A single glutamate, set in a loop among aromatic neighbours, gives this target site its character. The target is a flavodoxin family protein from Gammaproteobacteria, and the binder is a nanobody. Everything said here about structure or binding is computed, not measured at the bench, so whether any of these designs really binds is unknown.

Target sequence: MVIFSTISGTTRKVAQRVAERIGDSKILDARTAMTLVPNHDIRYVLLFCPTYGDEEAEEDFETLLISYDWSALSGTAFAFCELGIYTGYEDFGHGLVDMVRQTLTHHGLRELVPPLSVDTVPITDWAMVDVWADLVSSRLAETA

Starting nanobody: EVQLVESGGGLVQAGGSLRLSCVASGIDISISRLAWYRQPPGNERDWVATILPSYTKYADSVKGRFTVSRDNAKNTLYLQMNSLEPEDTATYYCWDRYNRIWGQGTLVTVSS

The two are predicted to dock like this:
Amino acid sequence: MVIFSTISGTTRKVAQRVAERIGDSKILDARTAMTLVPNHDIRYVLLFCPTYGDEEAEEDFETLLISYDWSALSGTAFAFCELGIYTGYEDFGHGLVDMVRQTLTHHGLRELVPPLSVDTVPITDWAMVDVWADLVSSRLAETA
Amino acid sequence: EVQLVESGGGLVQAGGSLRLSCVASGIDISISRLAWYRQPPGNERDWVATILPSYTKYADSVKGRFTVSRDNAKNTLYLQMNSLEPEDTATYYCWDRYNRIWGQGTLVTVSS
Repeated sequence: MVIFSTISGTTRKVAQRVAERIGDSKILDARTAMTLVPNHDIRYVLLFCPTYGDEEAEEDFETLLISYDWSALSGTAFAFCELGIYTGYEDFGHGLVDMVRQTLTHHGLRELVPPLSVDTVPITDWAMVDVWADLVSSRLAETA
Repeated sequence: EVQLVESGGGLVQAGGSLRLSCVASGIDISISRLAWYRQPPGNERDWVATILPSYTKYADSVKGRFTVSRDNAKNTLYLQMNSLEPEDTATYYCWDRYNRIWGQGTLVTVSS
């Protein structure tokens, strides 16, 4: 029920769109999320980060990924969405996906769905965001 | 272990058609981000198409001539190539973005 995201204008809008579509009202930037004590009411974590976002958002996300007490959320489901330019460049820019998957699975979190790489330039691919959100919602309903 | 195996390449006359296959194992292609690439002889790999569950996008050079489809029961991705031109001569690869796996490739030669 807790969503973590790094902040840029586009990343926040994508995170908000997914949250609305799955019926979750709790959206936190990564800096705010760092201050939350892990608790047993957290059933899933959705993470959103640009691969070519503003430096502040990337730094806060990296700090969250490296420093948060993820082991306290062992067994919790997660899903990750990266934002950037991927269509036509599919063979580039995997480092963030790999880092998120490796870090969170190492701490015992379980990947709910495959990651999403969504194009946000020249315009955000909202159809792709919505398809992924529906997959997330379906998988959460199976585990409820 | 994730593996992708391309097949269906061969020699074809200009204006002809060919269908390539990419058989996947270790992943579920129905929810994957897959792509077709091609590498012309002596050149870099060029993007051909990106494939998502209900979404496909094509390079401008192949729009209207190439079509991607999936058979989820066979875990197989297809590339239907029509109106082939000598410039389409290349080794064709499928790519899985999320696991960073290439297939071994299948050679397509289009003669004039």

Residues are numbered sequentially along each chain, not by an antibody scheme. The glutamate is the target's Glu90. In the starting model, the binder's Arg33 forms a salt bridge with it, and Thr50 and Trp95 lie against it. Around it, the target offers Tyr86 and Thr87 in the same loop region, a helix carrying His94, Asp98 and Arg101, a second helix running from Ala127 to Arg139, and a loop with Pro114 and Pro115. Each mutant below is compared with the running best, which at first is the starting design.

## Tyr98→Leu in CDR3

Problem: Tyr98 sits in CDR3, facing the target's proline loop. What happens when this aromatic, polar-tipped side chain becomes leucine?

Solution: The substitution is strongly disfavored by the calculation, and the starting design remains the running best. Tyr98 packs on Pro114 and Pro115, and its side chain hydrogen-bonds to the backbone of Pro115 and Ser117, while its own backbone hydrogen-bonds to Arg101. With Leu98, the model finds no dependable placement on the target. Leucine's side chain cannot hydrogen-bond, but one mutant cannot show whether that loss accounts for so large a drop.

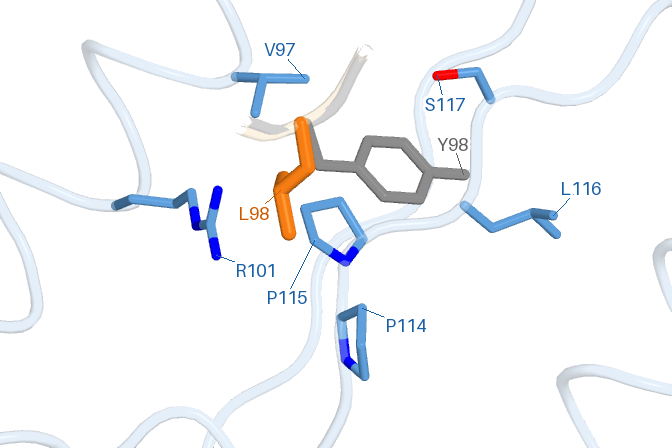
Tyr98→Leu, with the old side chain in gray, the new one in orange and target residues including Arg101, Pro114, Pro115 and Ser117 in blue, drawn on the earlier design's pose. Each close-up shows one of several predicted models, with close polar atoms joined by dashes; some don't hold up in repeat predictions, and the text doesn't count them.

## Ala35→Tyr in CDR1

Problem: Ala35 is a small CDR1 residue close to the central glutamate. Can a tyrosine take its place?

Solution: The modelled interface deteriorates severely, so the running best is unchanged. Alanine rests against Glu90 without asking for much room. The tyrosine mutant has no pose the model can trust, which leaves no new contacts to read. The likeliest reason is size, since tyrosine is far bulkier than alanine.

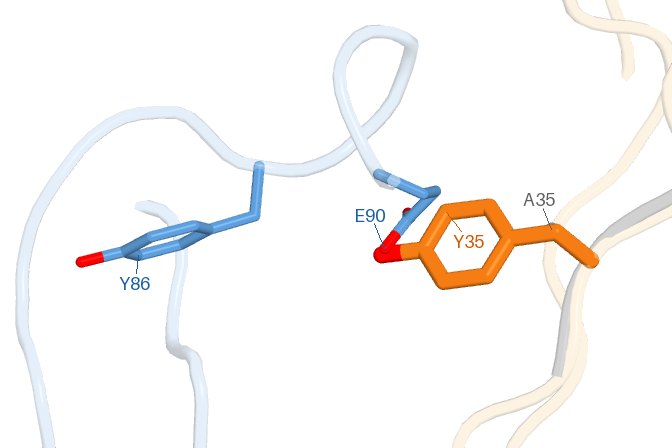
Ala35→Tyr beside the target's Tyr86 and Glu90, drawn on the earlier design's pose.

## Arg100→Asn in CDR3

Problem: Arg100 lies in CDR3, over the target helix that carries His94 and Asp98. What if it becomes asparagine, which is shorter and uncharged?

Solution: The calculation strongly disfavors this one too, and the running best stays put. Arg100 packs on His94 and forms a salt bridge with Asp98. Asparagine is polar but has no charge to offer Asp98, which probably contributes to the loss. The modelled complex no longer settles into a reliable arrangement.

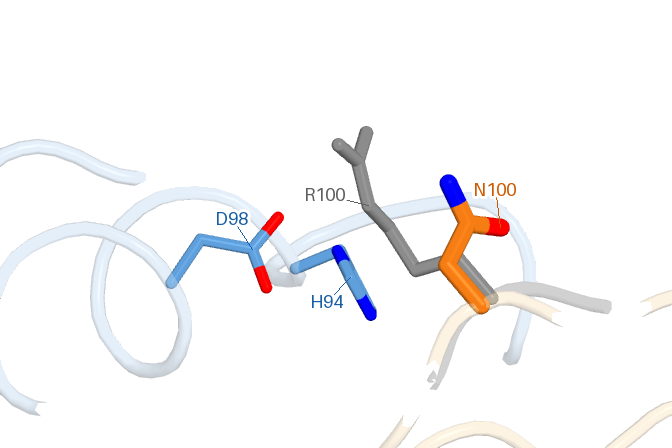
Arg100→Asn near the target's His94 and Asp98.

## Pro53→Gly in CDR2

Problem: Pro53 belongs to CDR2, at the edge of the target's second helix. What does replacing the most rigid residue with the most flexible one do?

Solution: The modelled interface improves by a large margin, and this mutant becomes the running best. Position 53 itself explains little, because proline and glycine alike only graze Val131. The differences lie elsewhere: Arg33 now packs on Met128, and Tyr55 reaches Ala127 and Val131, while Leu52 gives up Met128 and Arg97 gives up Tyr86. Perhaps the more flexible glycine lets CDR2 settle better against the helix.

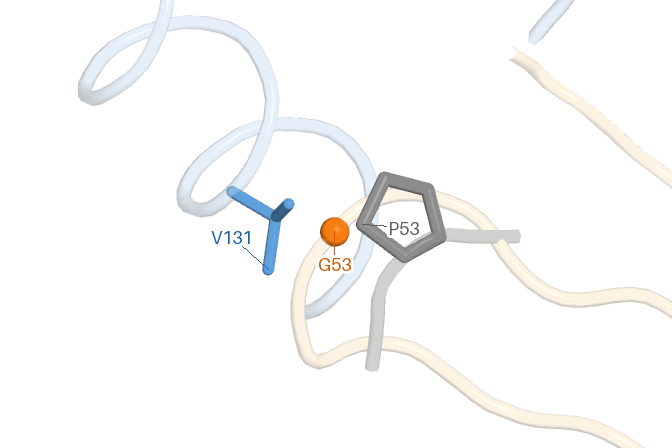
Pro53→Gly near the target's Val131.

## Tyr55→Phe in CDR2

Problem: Tyr55, also in CDR2, points toward Asp125 and the start of the second helix. Does it need its hydroxyl, or will phenylalanine do?

Solution: The substitution is disfavored by the calculation, and the Gly53 design is kept. Tyr55 hydrogen-bonds to Asp125 and packs on Asp125, Ala127, Met128 and Val131. Phe55 keeps most of that packing but loses Val131 and the hydrogen bond. Lys57 picks up a salt bridge with Asp125, and Tyr37 drops a hydrogen bond to the backbone of Asp91. The missing hydroxyl is the probable cause, as phenylalanine has nothing polar to offer the aspartate.

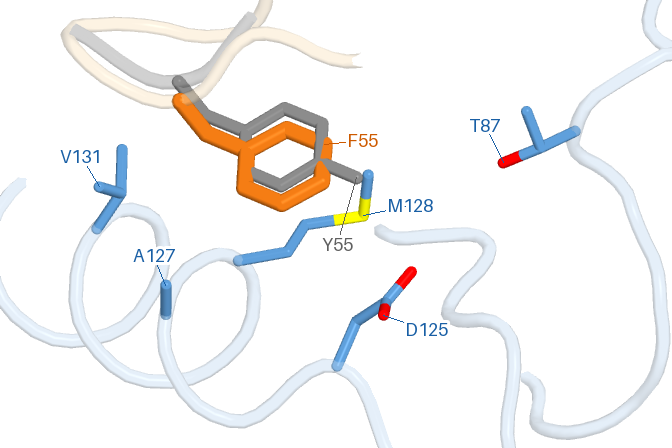
Tyr55→Phe with the target's Asp125, Ala127, Met128 and Val131.

## Arg97→Lys in CDR3

Problem: Arg97 reaches from CDR3 into the loop region around Glu90. Is lysine, with the same positive charge, an adequate stand-in?

Solution: The modelled interface deteriorates, and the running best does not change. Arg97 forms a salt bridge with Glu82, hydrogen-bonds to Ser117 and the backbone of Glu90, and packs on His94, with a further hydrogen bond from its own backbone to His94. Lys97 has only glancing contact with Tyr86, Phe92 and Ser117. Ala35 also loses its packing on Glu90, and Tyr37 its hydrogen bonds to Asp91. Lysine matches the charge but has fewer hydrogen-bonding groups, which may be why it cannot hold the same network.

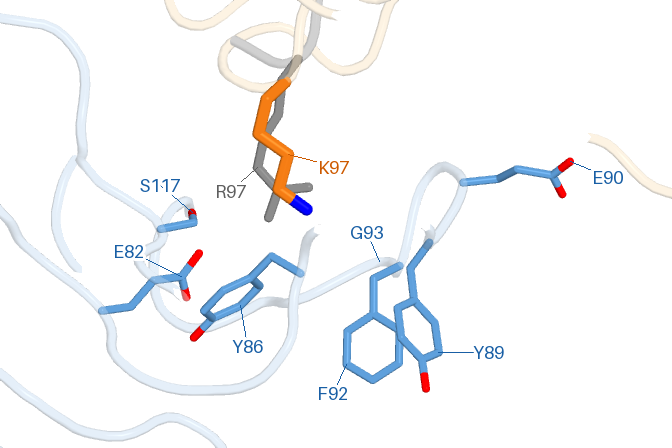
Arg97→Lys among target residues including Glu82, Glu90, Phe92 and Ser117.

## Ile31→Leu in CDR1

Problem: Ile31 is a greasy CDR1 residue between the proline loop and the far end of the second helix. Does its close relative leucine serve as well?

Solution: The calculation disfavors the substitution, so isoleucine stays. Ile31 packs on both Pro114 and Arg139, whereas Leu31 keeps only Pro114. The two side chains match in size and greasiness and differ mainly in where they branch, so shape may be what costs the mutant its contact with Arg139.

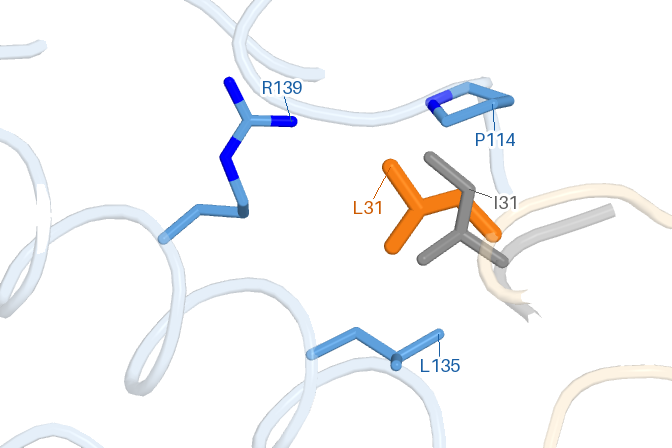
Ile31→Leu near the target's Pro114, Leu135 and Arg139.

## Ile31→Phe in CDR1

Problem: The same position can also be tried with a larger, aromatic side chain. What does phenylalanine do here?

Solution: The modelled interface is essentially unchanged, and the running best is retained. Phe31 keeps Pro114 and Arg139 and adds packing on Val113 and Leu135. Its greater reach brings more neighbours into contact, yet the prediction gives no credit for them, and the contacts do not say why.

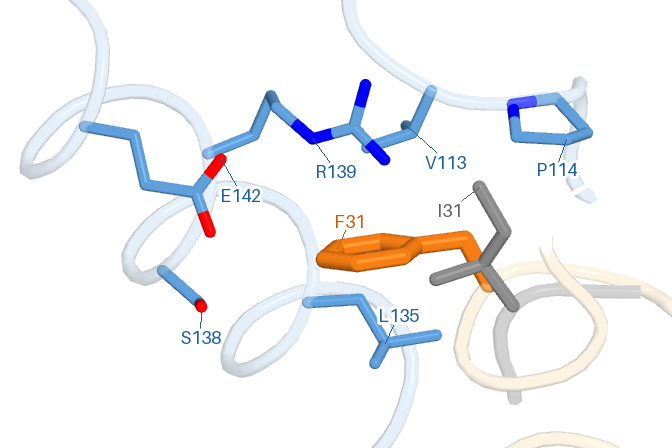
Ile31→Phe with target residues including Val113, Pro114, Leu135 and Arg139.

## Lys57→Tyr in CDR2

Problem: Lys57 lies at the end of CDR2, beside the target's Thr87. Can an aromatic residue replace this slender, charged one?

Solution: This mutant falls far behind the running best, which carries on as before. Lys57 merely packs on Thr87, and the tyrosine version gives no credible bound pose. Tyrosine is bulkier and lacks the positive charge, and either could matter, but so modest a starting contact does not explain so large a loss.

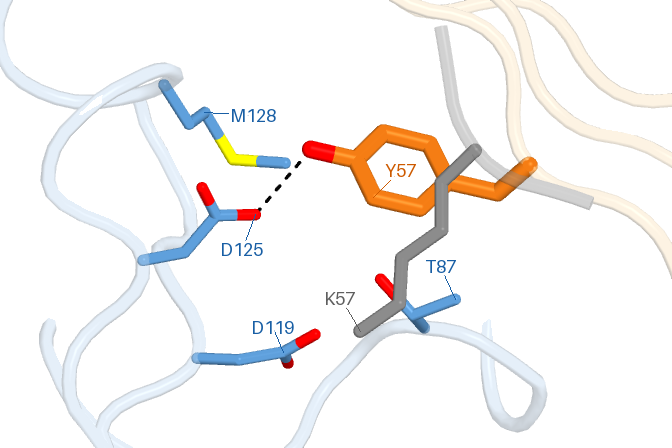
Lys57→Tyr near the target's Thr87, Asp125 and Met128.

## Ser54→Leu in CDR2

Problem: Ser54 neighbours Gly53 in CDR2, near Val131 on the second helix. What follows when the small polar residue becomes a greasy one?

Solution: The substitution is strongly disfavored by the calculation, and serine remains. Oddly, the contacts hardly register it: serine and leucine both just brush Val131, and nothing else is seen to change. The size of the penalty is left unexplained.

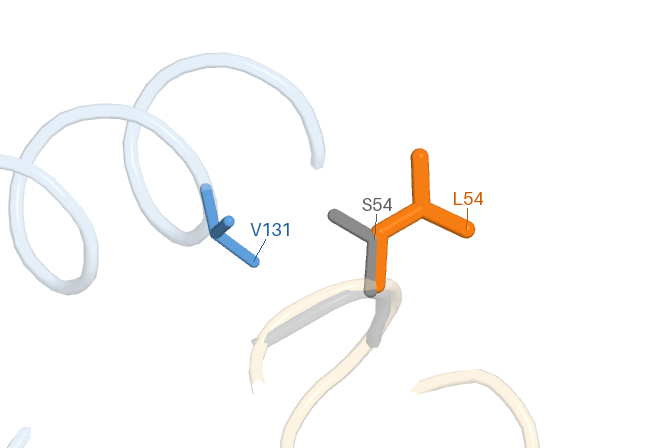
Ser54→Leu near the target's Val131.

## Ser30→Phe in CDR1

Problem: Ser30 sits in CDR1, close to Leu135 on the second helix. Does a large aromatic side chain add anything here?

Solution: The calculation sees no real difference, so the running best is kept. Ser30 makes only slight contact with Leu135, while Phe30 packs on it properly. Two greasy side chains meeting is sensible chemistry, but this contact does not translate into a better prediction.

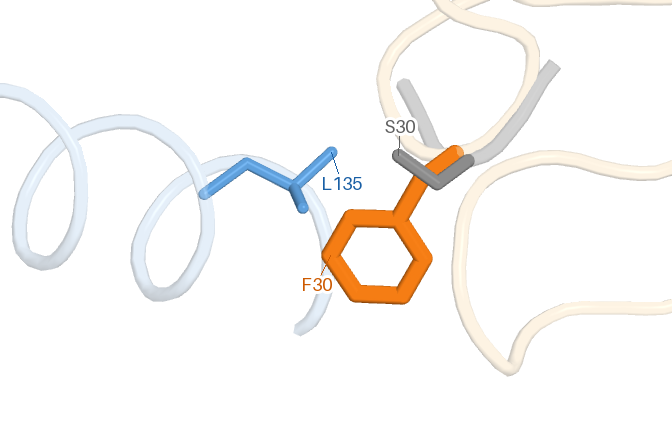
Ser30→Phe near the target's Leu135.

## Asp28→Tyr in CDR1

Problem: Asp28 stands at the start of CDR1, within reach of Arg139. What if its negative charge gives way to an aromatic ring?

Solution: The modelled interface deteriorates, and aspartate stays. Asp28 forms a salt bridge with Arg139, while Tyr28 holds no lasting contact with the target. Losing the charge that pairs with the arginine is the natural explanation.

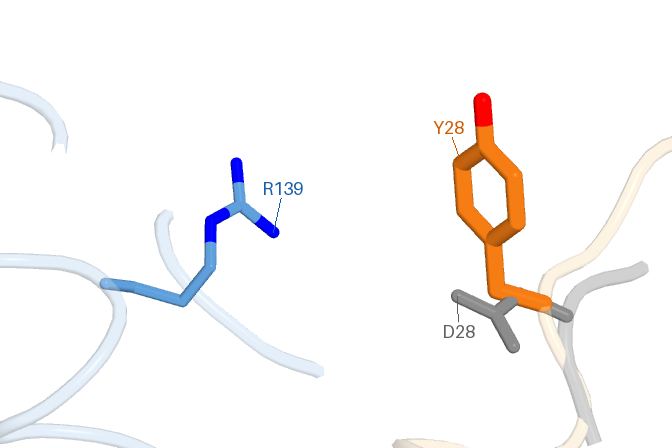
Asp28→Tyr near the target's Arg139.

## Arg97→Tyr in CDR3

Problem: Back at Arg97, what happens when the positive charge goes altogether and tyrosine takes over?

Solution: The substitution is disfavored by the calculation, and arginine stays in the running best. The links to Glu82, His94 and Ser117 go, as does the hydrogen bond to the backbone of Glu90, leaving Tyr97 packed on Glu90. Elsewhere, Arg33 loses its salt bridge with Glu90, Ala35 its packing there, and Tyr37 a hydrogen bond to the backbone of Asp91. An uncharged side chain cannot replace the salt bridge with Glu82, which probably accounts for part of the drop.

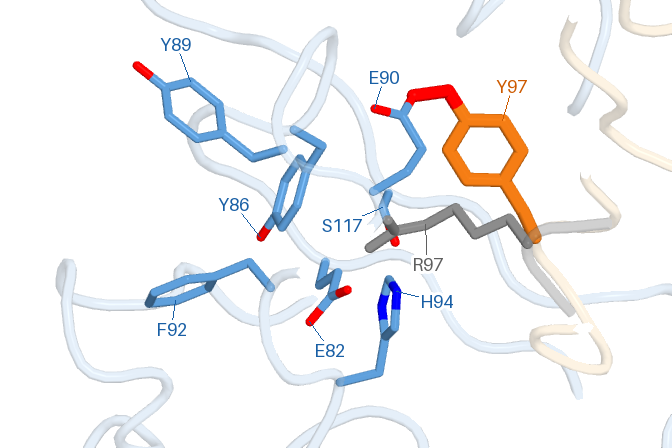
Arg97→Tyr among target residues including Glu82, Glu90, His94 and Ser117.

## Arg33→Gln in CDR1

Problem: Arg33 is the CDR1 residue that pairs with the central glutamate. What does glutamine, polar but neutral, do in its place?

Solution: The modelled interface improves, and this mutant is the new running best. Arg33 forms a salt bridge with Glu90, hydrogen-bonds to the backbone of Ser117 and packs on Met128. Gln33 gives up the salt bridge but keeps the other two. Tyr37 now hydrogen-bonds to Glu90 itself and to the backbone of Gly88, in place of the backbones of Glu90 and Asp91. Leu52 gains packing on Trp132, while Ala35 loses Glu90. Glutamine's polarity seems sufficient here, perhaps because Tyr37 can now satisfy the glutamate.

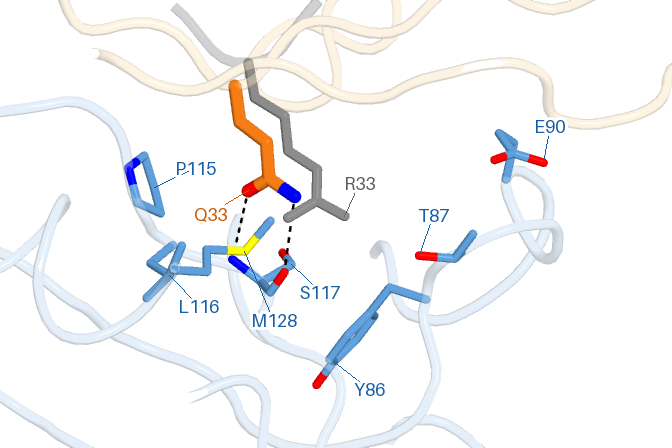
Arg33→Gln with target residues including Glu90, Ser117 and Met128.

## Tyr98→Ala in CDR3

Problem: Position 98 comes up again, now alongside Gly53 and Gln33. What happens when Tyr98 is cut back to alanine?

Solution: The calculation favors the substitution, and the mutant becomes the running best. Tyr98 hydrogen-bonds to Arg101 and Glu111 and packs on both, as well as on Pro114 and Pro115. Ala98 packs only on Pro115, though its backbone hydrogen-bonds to Arg101, and neighbouring Asn99 gains a hydrogen bond to Arg101 too. A smaller side chain may simply leave Asn99 more room. Leucine fails badly at this position, but in the starting design, so the two results are not a direct comparison.

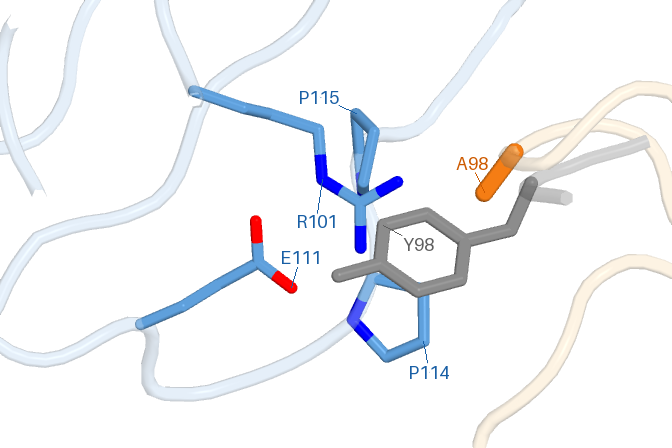
Tyr98→Ala near the target's Arg101, Glu111, Pro114 and Pro115.

## Ser54→Tyr in CDR2

Problem: Ser54 is also revisited. Does a tyrosine, larger but still polar, find something useful on the second helix?

Solution: The modelled interface holds level, and serine is kept. Where Ser54 only skims Val131, Tyr54 packs on Val131 and Asp134 and hydrogen-bonds to Asp134, and Leu52 also gains Val131. The added contacts are chemically reasonable, yet they bring no predicted gain, and the model does not show what offsets them.

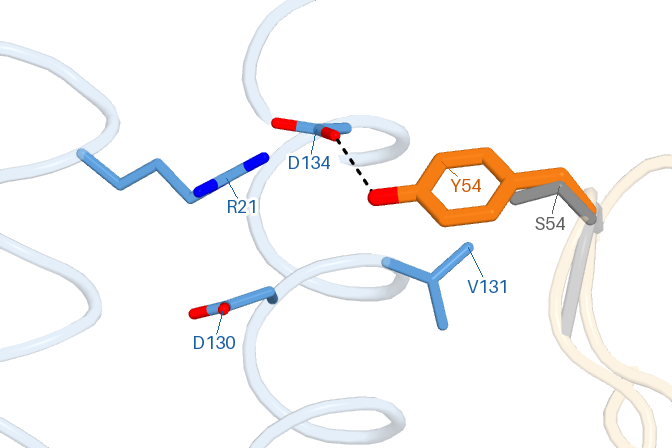
Ser54→Tyr near target residues including Val131 and Asp134.

## Arg97→Lys in CDR3, in the newer background

Problem: The lysine substitution at position 97 can be asked again now that Gly53, Gln33 and Ala98 are in place. Does the answer hold?

Solution: This time the calculation rates the two as equivalent, and arginine remains. In this background Arg97 only packs on Tyr86 and Ser117. Lys97 does the same and adds a hydrogen bond to the backbone of Phe92. With no salt bridge or hydrogen bonds from arginine left to lose, lysine plausibly costs nothing.

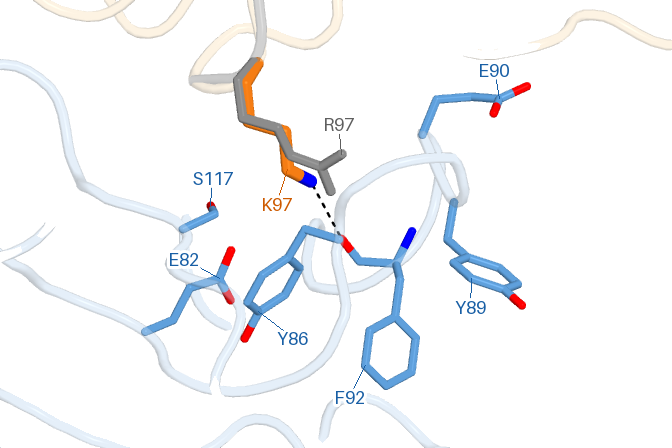
Arg97→Lys in the newer background, with target residues including Tyr86, Phe92 and Ser117.

## The final design

The overall best is the starting nanobody carrying Arg33→Gln/Pro53→Gly/Tyr98→Ala. The calculation favors it over the start by a large margin, and its modelled interface is a confident one.

Final nanobody: EVQLVESGGGLVQAGGSLRLSCVASGIDISISQLAWYRQPPGNERDWVATILGSYTKYADSVKGRFTVSRDNAKNTLYLQMNSLEPEDTATYYCWDRANRIWGQGTLVTVSS

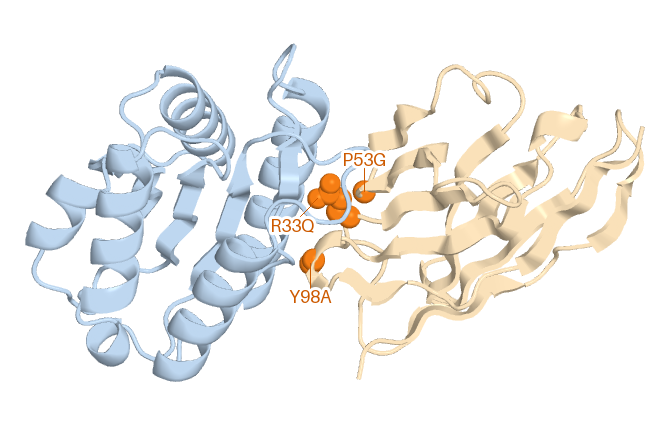
The whole final complex, with the target in pale blue, the binder in pale orange and the side chains that differ from the start as orange spheres.

## What this target wants from a binder

The predictions favor charges that answer the target's own. An acidic residue at position 28 suits Arg139, and a basic one at position 100 suits Asp98; the neutral replacements tried at both lose ground. Position 55 wants an aromatic ring with a hydroxyl, so that it can pack along the second helix and still hydrogen-bond to Asp125.

Around Glu90, the lesson is less obvious. Glutamine at position 33 is preferred to arginine, even though it gives up a salt bridge, while Trp95 and Trp102 pack on the glutamate in the final model. Position 35 should stay small, as tyrosine is strongly disfavored there. Position 97 favors a basic side chain over tyrosine, but whether lysine can match arginine depends on the rest of the design.

In CDR2, glycine at position 53 brings a large predicted gain, and lysine at 57 should not give way to tyrosine. Position 54 tolerates serine or tyrosine but not leucine, with the caveat that the two replacements were tried in different backgrounds. The same caution applies at position 98, where alanine is favored late and leucine fails early. Near Pro114, isoleucine or phenylalanine at position 31 is preferable to leucine, and phenylalanine at position 30 is merely neutral.

The broadest warning is against counting contacts. Several larger side chains touch more of the target without any predicted benefit, while two of the three favored substitutions make the side chain smaller.